# Fitting a minibinder to a charged, loop-rich site on RPUSD4

A protein surface rich in loops and charged side chains poses a problem of exchange. Its polar groups are already well served by water, so a binder that covers them must offer new partners at suitable distances and angles. The site considered here, on the mitochondrial pseudouridylate synthase RPUSD4, combined such loops with a short helical stretch and scattered hydrophobic residues. All structures and binding outcomes below were predicted by computation, and none was measured experimentally.

Target sequence: MAEKIISNKSNLQILHEDNHIIVINKRVGDIVQGDKTGDKPLSEIVKEYIKDKYEKPGEVFLGVVHRLDRPTTGIVVFAKTSKALERLNKMFSERETNKTYWAIVKNKTPKNEDNLIHFLKRNEKNNTSKAHLKEVPESKKASLDYKIIKELNNYFALEINLHTGRHHQIRAQLQAIGSPIKGDLKYGFDRSNPDGGIHLHARKLAFVHPVSKEKIEIIAPTPNDVIWNAV

Starting binder sequence: MTLAEEDARERARAIRAARRALRRGDYDELAQAAVGLLNAANPGSADTPSREDLTPEERRLVRRLWKLAREKGGYPPEDPRDYDDLP

Co-folded model of the target and the binder:
């Protein structure tokens, strides 16, 4: 049984850090940026880490360029300087990054690999997104590739390459093809995971460093649980 | 309050922050305000935030914020510290 870990400045899993960026392996329950719950966001925890490590006397700068869902795990990149913030903001918004996710599903996908294109419309009443095959008013195009990378005893592990990053995109698109993510009650899985998370992990992110201009590839280890360990 | 009303409040706060930054902001404040507008236009979890959700007003503010940030000398002059910890 996976034990839920509450993130703080002393237990962050840091995948990479330099003067301009810091990359965190996000845990289930972390919110990247503040929301109405008032819970301390990961961005504030990272600022506390930086303040302590470098003994900074004043406010710590940290820019948020992308966010993952609360129950999702994996790579989050933060900018430590305004220069990095502008450059990362441009890269992420213009889709100049290569993002790979891993997901666990129970129902085998219709194909071993496919390109999924849907039009996602947010339902503001219940904060979900619905995937439509044809464009509908207020919908936005969403695209990803998936492939089965491993068959487990009761599950399939998927590798997913994102081309867009819409609200709940992977969760909605997998539901639409009949293969909801393990633990994802909101999108049709029949049971929650013990830690309140879902088996969706931002596994790999490749991009050009905003300052050095060299290619960077970050790989986040999966959470330590029986299902992820079998992948 | 609905999620739509909350989203609208967040966008309004981002617009106010942008206007304040345009009047008095240093480079850091201008950059944060520009990204804040993009983030408010992409509510919830946006792994790849998109500029297509910005209103025409928000797009104009984002352009002005980045333009002013560049003019204040925070961009493009090379800073030797940009290379301190690179391989």

The 87-residue binder met the target with three helices, a long loop between helices 2 and 3, and a C-terminal tail. Each candidate was made from, and compared with, the working design, meaning the highest-ranked sequence up to that point.

## 1. Asp7→Asn + Ser45→Asp

With Asp7→Asn + Ser45→Asp, predicted binding was far weaker than for the starting design. Asp7, in binder helix 1, had formed a salt bridge with target Arg122. Ser45, in the long loop, had rested against target Leu68 and Asp69 and hydrogen-bonded to the latter.

The candidate could not be placed reliably on the target, so any explanation rested on the old contacts. Asparagine removed the charge facing Arg122, while aspartate may have been repelled by Asp69. Either could have been responsible, and neither was kept.

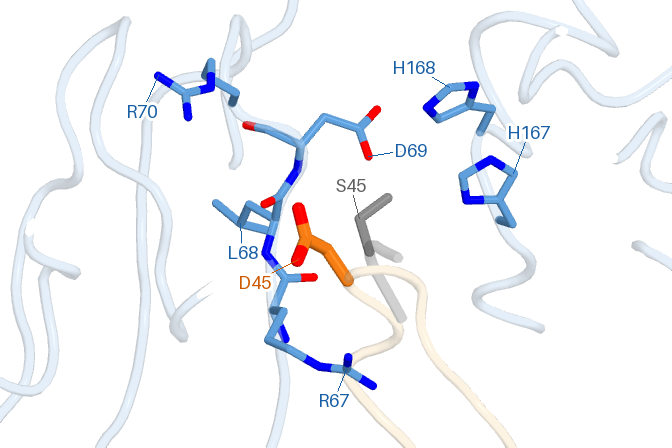
Ser45→Asp, overlaid on the earlier pose near target Leu68, Asp69 and His167, with the old side chain gray, the new one orange and target residues blue. The close-ups each come from a single predicted structure, whose polar contacts are dashed; the description keeps to bonds found in a majority of the models.

## 2. Thr48→Ser

Thr48→Ser gave a far better predicted binder and became the working design. In the long loop, threonine had hydrogen-bonded to target Lys99. Serine preserved that bond and added one between its own backbone and that of target Gly165. Elsewhere, binder Asp53 gained a salt bridge with target Arg166, and binder Tyr75 settled against target Lys83.

Serine retains threonine's hydroxyl but lacks its branching methyl group. The smaller residue probably let the loop lie closer to the target's main chain.

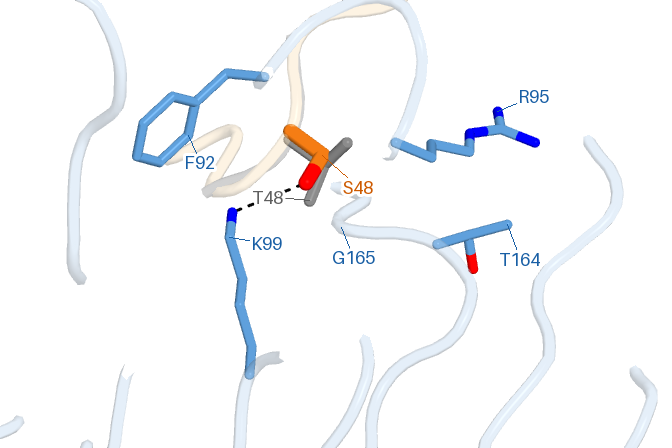
Thr48→Ser beside target Phe92, Lys99 and Gly165.

## 3. Asp47→Glu

The candidate carrying Asp47→Glu ranked far lower than the new working design and was dropped. Loop residue Asp47 had hydrogen-bonded to target His66 and Tyr101, formed a salt bridge with Lys99, and bonded through its backbone to Lys99 and Gly165.

Glutamate kept the hydrogen bonds and added packing against target Leu162 and Gly165, but the salt bridge disappeared, as did the one between binder Asp53 and target Arg166. The extra methylene apparently carried the charge out of position, and additional contact did not compensate.

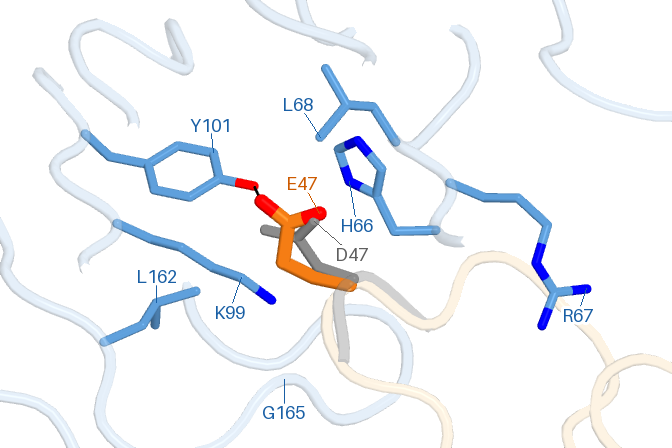
Asp47→Glu among target His66, Lys99, Tyr101, Leu162 and Gly165.

## 4. Gly44→Asp + Asp47→Asn

Gly44→Asp + Asp47→Asn made a much poorer predicted binder, and the working design stood. The backbone of loop residue Gly44 had hydrogen-bonded to target Arg67, while binder Asp47 had held the polar network around target Lys99.

No trustworthy arrangement of the complex emerged. Asparagine has roughly aspartate's size but cannot form a salt bridge, and replacing glycine restricts the turns a backbone can make. Both were plausible costs, which this pair could not separate.

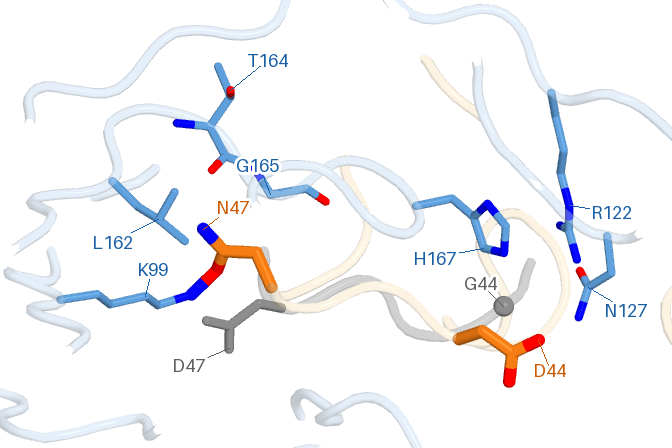
Gly44→Asp + Asp47→Asn with target Lys99, Arg122, Gly165 and His167.

## 5. Gln32→Trp

Predicted binding became much weaker with Gln32→Trp, so glutamine stayed. From helix 2, it had lain against target Phe61 and hydrogen-bonded to the backbone of target Leu62.

An aromatic neighbour might seem to invite tryptophan, yet the candidate's position on the target was left uncertain. The rigid indole may have been too bulky for this space, or unable to reproduce the bond made by glutamine's flexible amide.

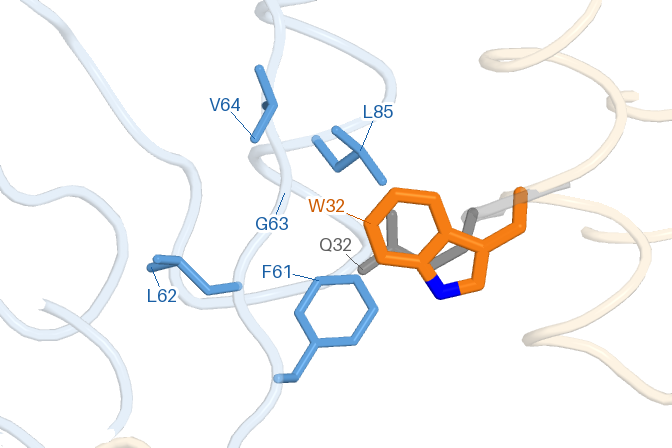
Gln32→Trp near target Phe61, Leu62 and Leu85.

## 6. Glu78→Ala

Glu78→Ala left predicted binding essentially unchanged and was not carried forward. Glu78, in the binder's tail, had no persistent partner on the target. Alanine only grazed target Arg87 and Lys90, while binder Trp66 picked up a contact with target Asn89. Losing both charge and bulk to so little effect suggested a peripheral position.

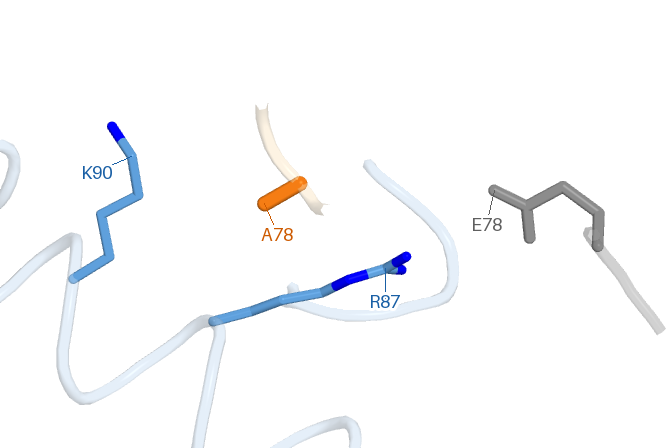
Glu78→Ala near target Arg87 and Lys90, with the earlier binder overlaid on the new pose.

## 7. Asn39→Asp

Asn39→Asp ranked far below the working design and was set aside. In helix 2, Asn39 had hydrogen-bonded to the backbone of target Val64 and leaned on target Arg67. Aspartate formed a salt bridge with Arg67 but lost the backbone bond, and binder Val35 lost contact with target Asn89.

Asparagine's amide can donate a hydrogen bond, which a carboxylate cannot. The likely lesson was that satisfying the target's backbone here was worth more than pairing with a nearby charge.

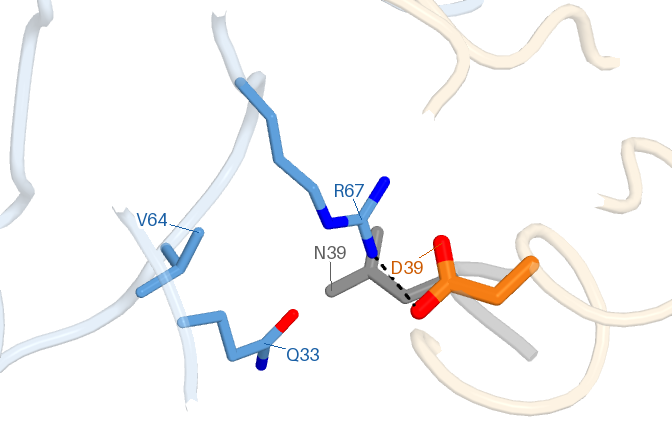
Asn39→Asp with target Gln33, Val64 and Arg67.

## 8. Asp28→Leu

Asp28→Leu produced a poorer predicted binder and was not retained. Asp28, also in helix 2, had touched target Phe61 and hydrogen-bonded to target Ser82. Leucine maintained only the Phe61 contact.

Further along the helix, binder Gln32 lost its hold on target Phe61 and Leu62, and binder Val35 parted from target Asn89. The aspartate's polar bond may therefore have helped to align the helix in a way that hydrophobic contact alone could not.

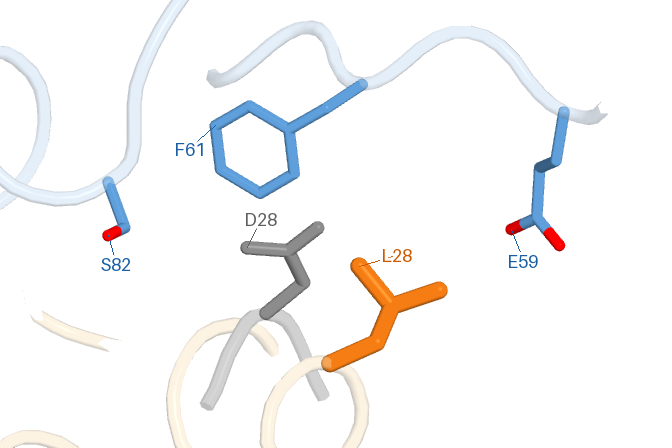
Asp28→Leu beside target Glu59, Phe61 and Ser82.

## 9. Ser50→Pro + Arg70→Met

For Ser50→Pro + Arg70→Met, predicted binding was far weaker, and both replacements were discarded. Loop residue Ser50 had only brushed target Ser93, Arg95 and Arg166, whereas Arg70 in helix 3 had formed a salt bridge with target Glu86.

The modelled complex was too uncertain to supply new contacts. Methionine could not preserve the ion pair, and proline might have distorted the loop even from a lightly contacting position. Their separate effects remained unknown.

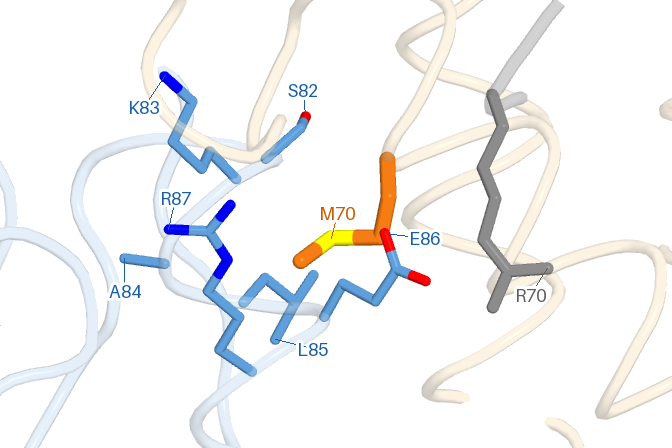
Arg70→Met, overlaid on the earlier pose, near target Lys83, Glu86 and Arg87.

## 10. Pro43→Leu + Leu86→Thr

The pair Pro43→Leu + Leu86→Thr ranked much lower, leaving the working design as it was. Pro43 in the long loop had rested on target Arg122, and Leu86 in the tail had nestled against target Asp18, His209 and Ser212.

No dependable binding geometry was found. Removing proline may have loosened the loop, while the shorter, more polar threonine may have covered the tail's patch less well. Neither replacement was tested alone.

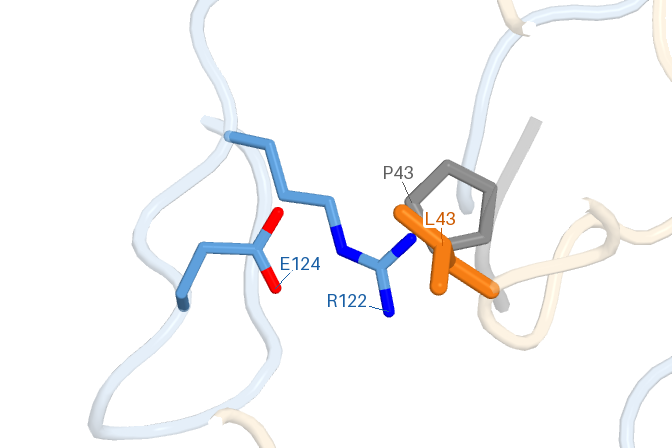
Pro43→Leu next to target Arg122 and Glu124.

## 11. Ala46→Ile + Glu52→Asp

A far poorer predicted binder resulted from Ala46→Ile + Glu52→Asp, and neither loop replacement was kept. Isoleucine preserved alanine's main-chain hydrogen bond with target Arg67 and added contacts with target Arg166 and His167. Binder Glu52 had formed a salt bridge with Arg166, but aspartate found no lasting partner.

The shorter acid probably could not reach the arginine. Isoleucine's branched bulk might also have strained the loop, so the decline could not be assigned to the lost ion pair alone.

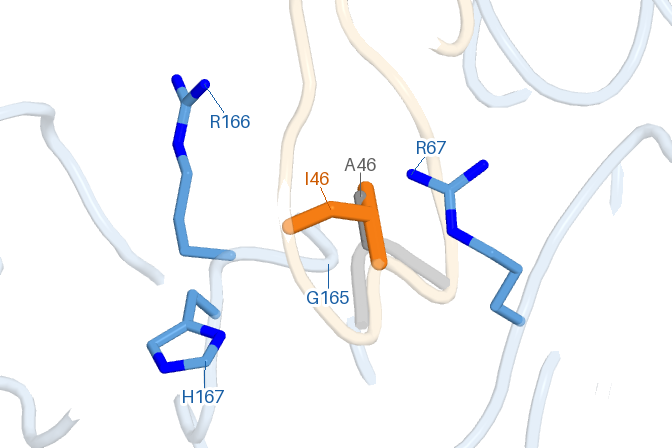
Ala46→Ile among target Arg67, Gly165, Arg166 and His167.

## 12. Pro49→Tyr

Pro49→Tyr made predicted binding much weaker, and proline remained. It had sat in the long loop against target His66, whereas the tyrosine candidate had no reliably defined placement. Proline supplies a compact surface while constraining the backbone, so tyrosine could have both crowded the target and relaxed a useful bend.

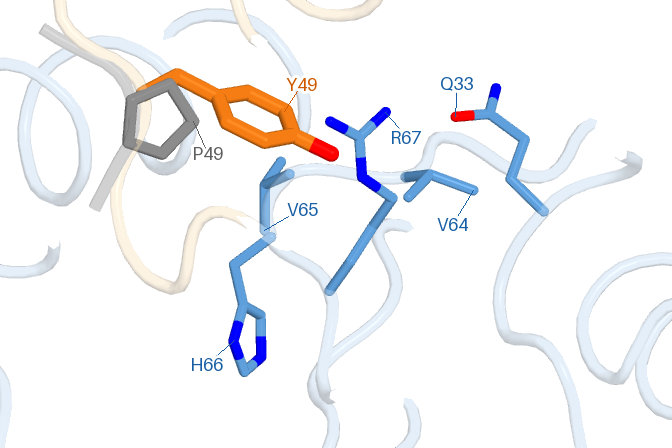
Pro49→Tyr near target Val65, His66 and Arg67.

## 13. Ser48→Ala

With Ser48→Ala the candidate ranked lower, so serine was retained. Alanine kept the loop's backbone bond to target Gly165 but, lacking a hydroxyl, lost the hydrogen bond to target Lys99.

The residues tried here made an instructive series. Threonine bonded to Lys99, alanine to Gly165, and serine to both. The position appeared to favor a side chain that was small and unbranched yet still carried a hydroxyl.

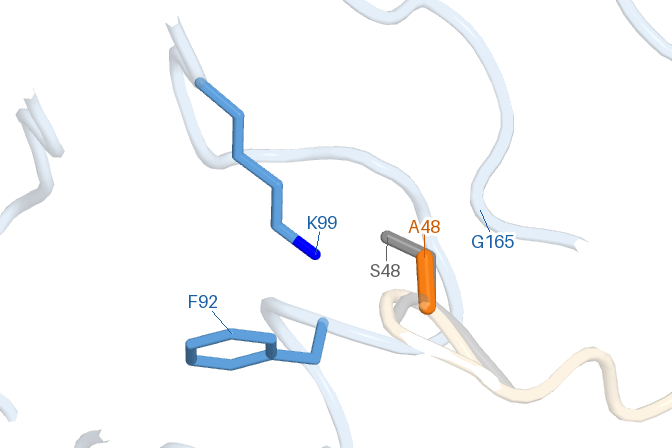
Ser48→Ala with target Phe92, Lys99 and Gly165.

## 14. Glu6→Tyr + Ser45→Gly

Predicted binding was stronger with Glu6→Tyr + Ser45→Gly, and this candidate became the working design. Glu6 in helix 1 had paired with target Lys36 in the starting design, but had no stable contact once Ser48 was present. Tyrosine lay against target Asp35 and Lys36 and hydrogen-bonded to the Asp35 backbone.

In the loop, glycine gave up serine's packing and its hydrogen bonds to target Asp69 and His167, leaving only glancing contact. The contacts pointed to tyrosine, with its broad ring and polar tip, as the source of the gain, although this pair alone could not establish that.

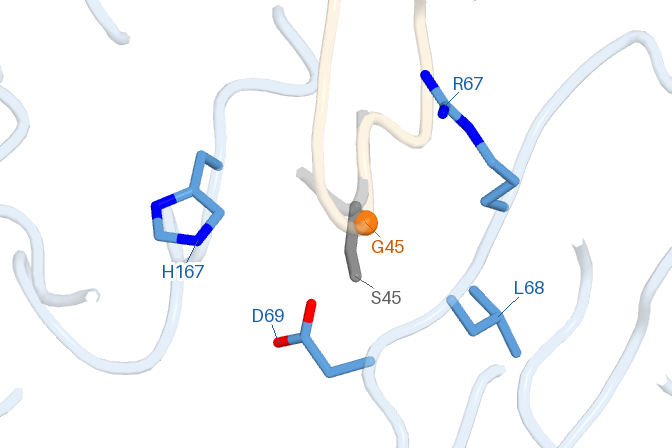
Ser45→Gly beside target Arg67, Leu68, Asp69 and His167.

## 15. Gly45→Ser

Gly45→Ser yielded a better predicted binder and was carried forward. Where glycine had skimmed the surface, serine again fitted against target Leu68 and Asp69 and hydrogen-bonded to Asp69 and His167. Binder Asn39 also gained a hydrogen bond to target Arg67.

This reversal separated the preceding pair. Serine outranked glycine, probably through its hydroxyl, so Tyr6 had evidently brought enough benefit to mask an unfavorable companion.

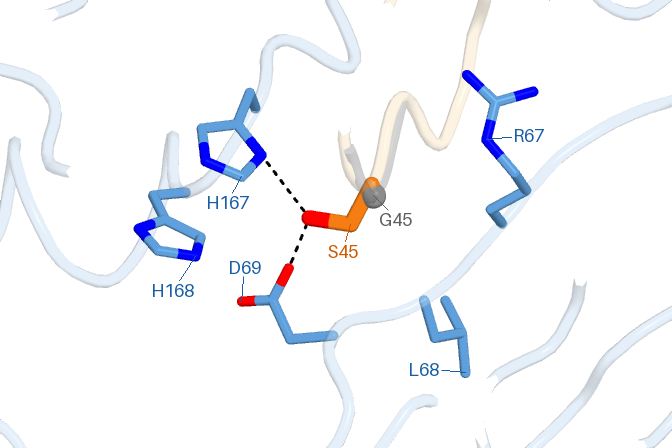
Gly45→Ser among target Leu68, Asp69, His167 and His168.

## What the target asked of a binder

Candidate 15 was the best overall. It differed from the start by Glu6→Tyr + Thr48→Ser, ranked far higher, and had a confidently predicted interface.

Final binder sequence: MTLAEYDARERARAIRAARRALRRGDYDELAQAAVGLLNAANPGSADSPSREDLTPEERRLVRRLWKLAREKGGYPPEDPRDYDDLP

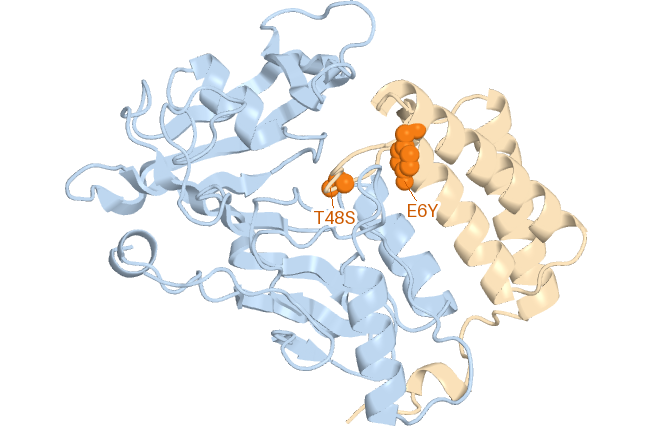
The whole final complex, with the target pale blue, the binder pale orange, and the changed side chains Tyr6 and Ser48 as orange spheres.

The predictions favored a closely fitted binder loop with short polar side chains: serine at 45 facing target Asp69 and His167, aspartate at 47 among target His66, Lys99 and Tyr101, and serine at 48 linking target Lys99 and Gly165. Compact proline was preferred to tyrosine at 49. Evidence for keeping binder Asp7, Pro43, Gly44, Ala46, Ser50, Glu52, Arg70 and Leu86 was less direct, because each was changed only as part of a pair.

On helix 2, the predictions favored Asp28, Gln32 and Asn39, whose polar groups met target Ser82 and the backbone of Leu62 and Val64. On helix 1, they favored tyrosine at 6 against target Asp35 and Lys36, while tail position 78 accepted either glutamate or alanine. For predicted binding, the changes to avoid were lengthening the acid at 47, adding bulk at 32, 48 or 49, removing the hydroxyls at 45 and 48, and trading a well-placed hydrogen bond for hydrophobicity at 28 or charge at 39.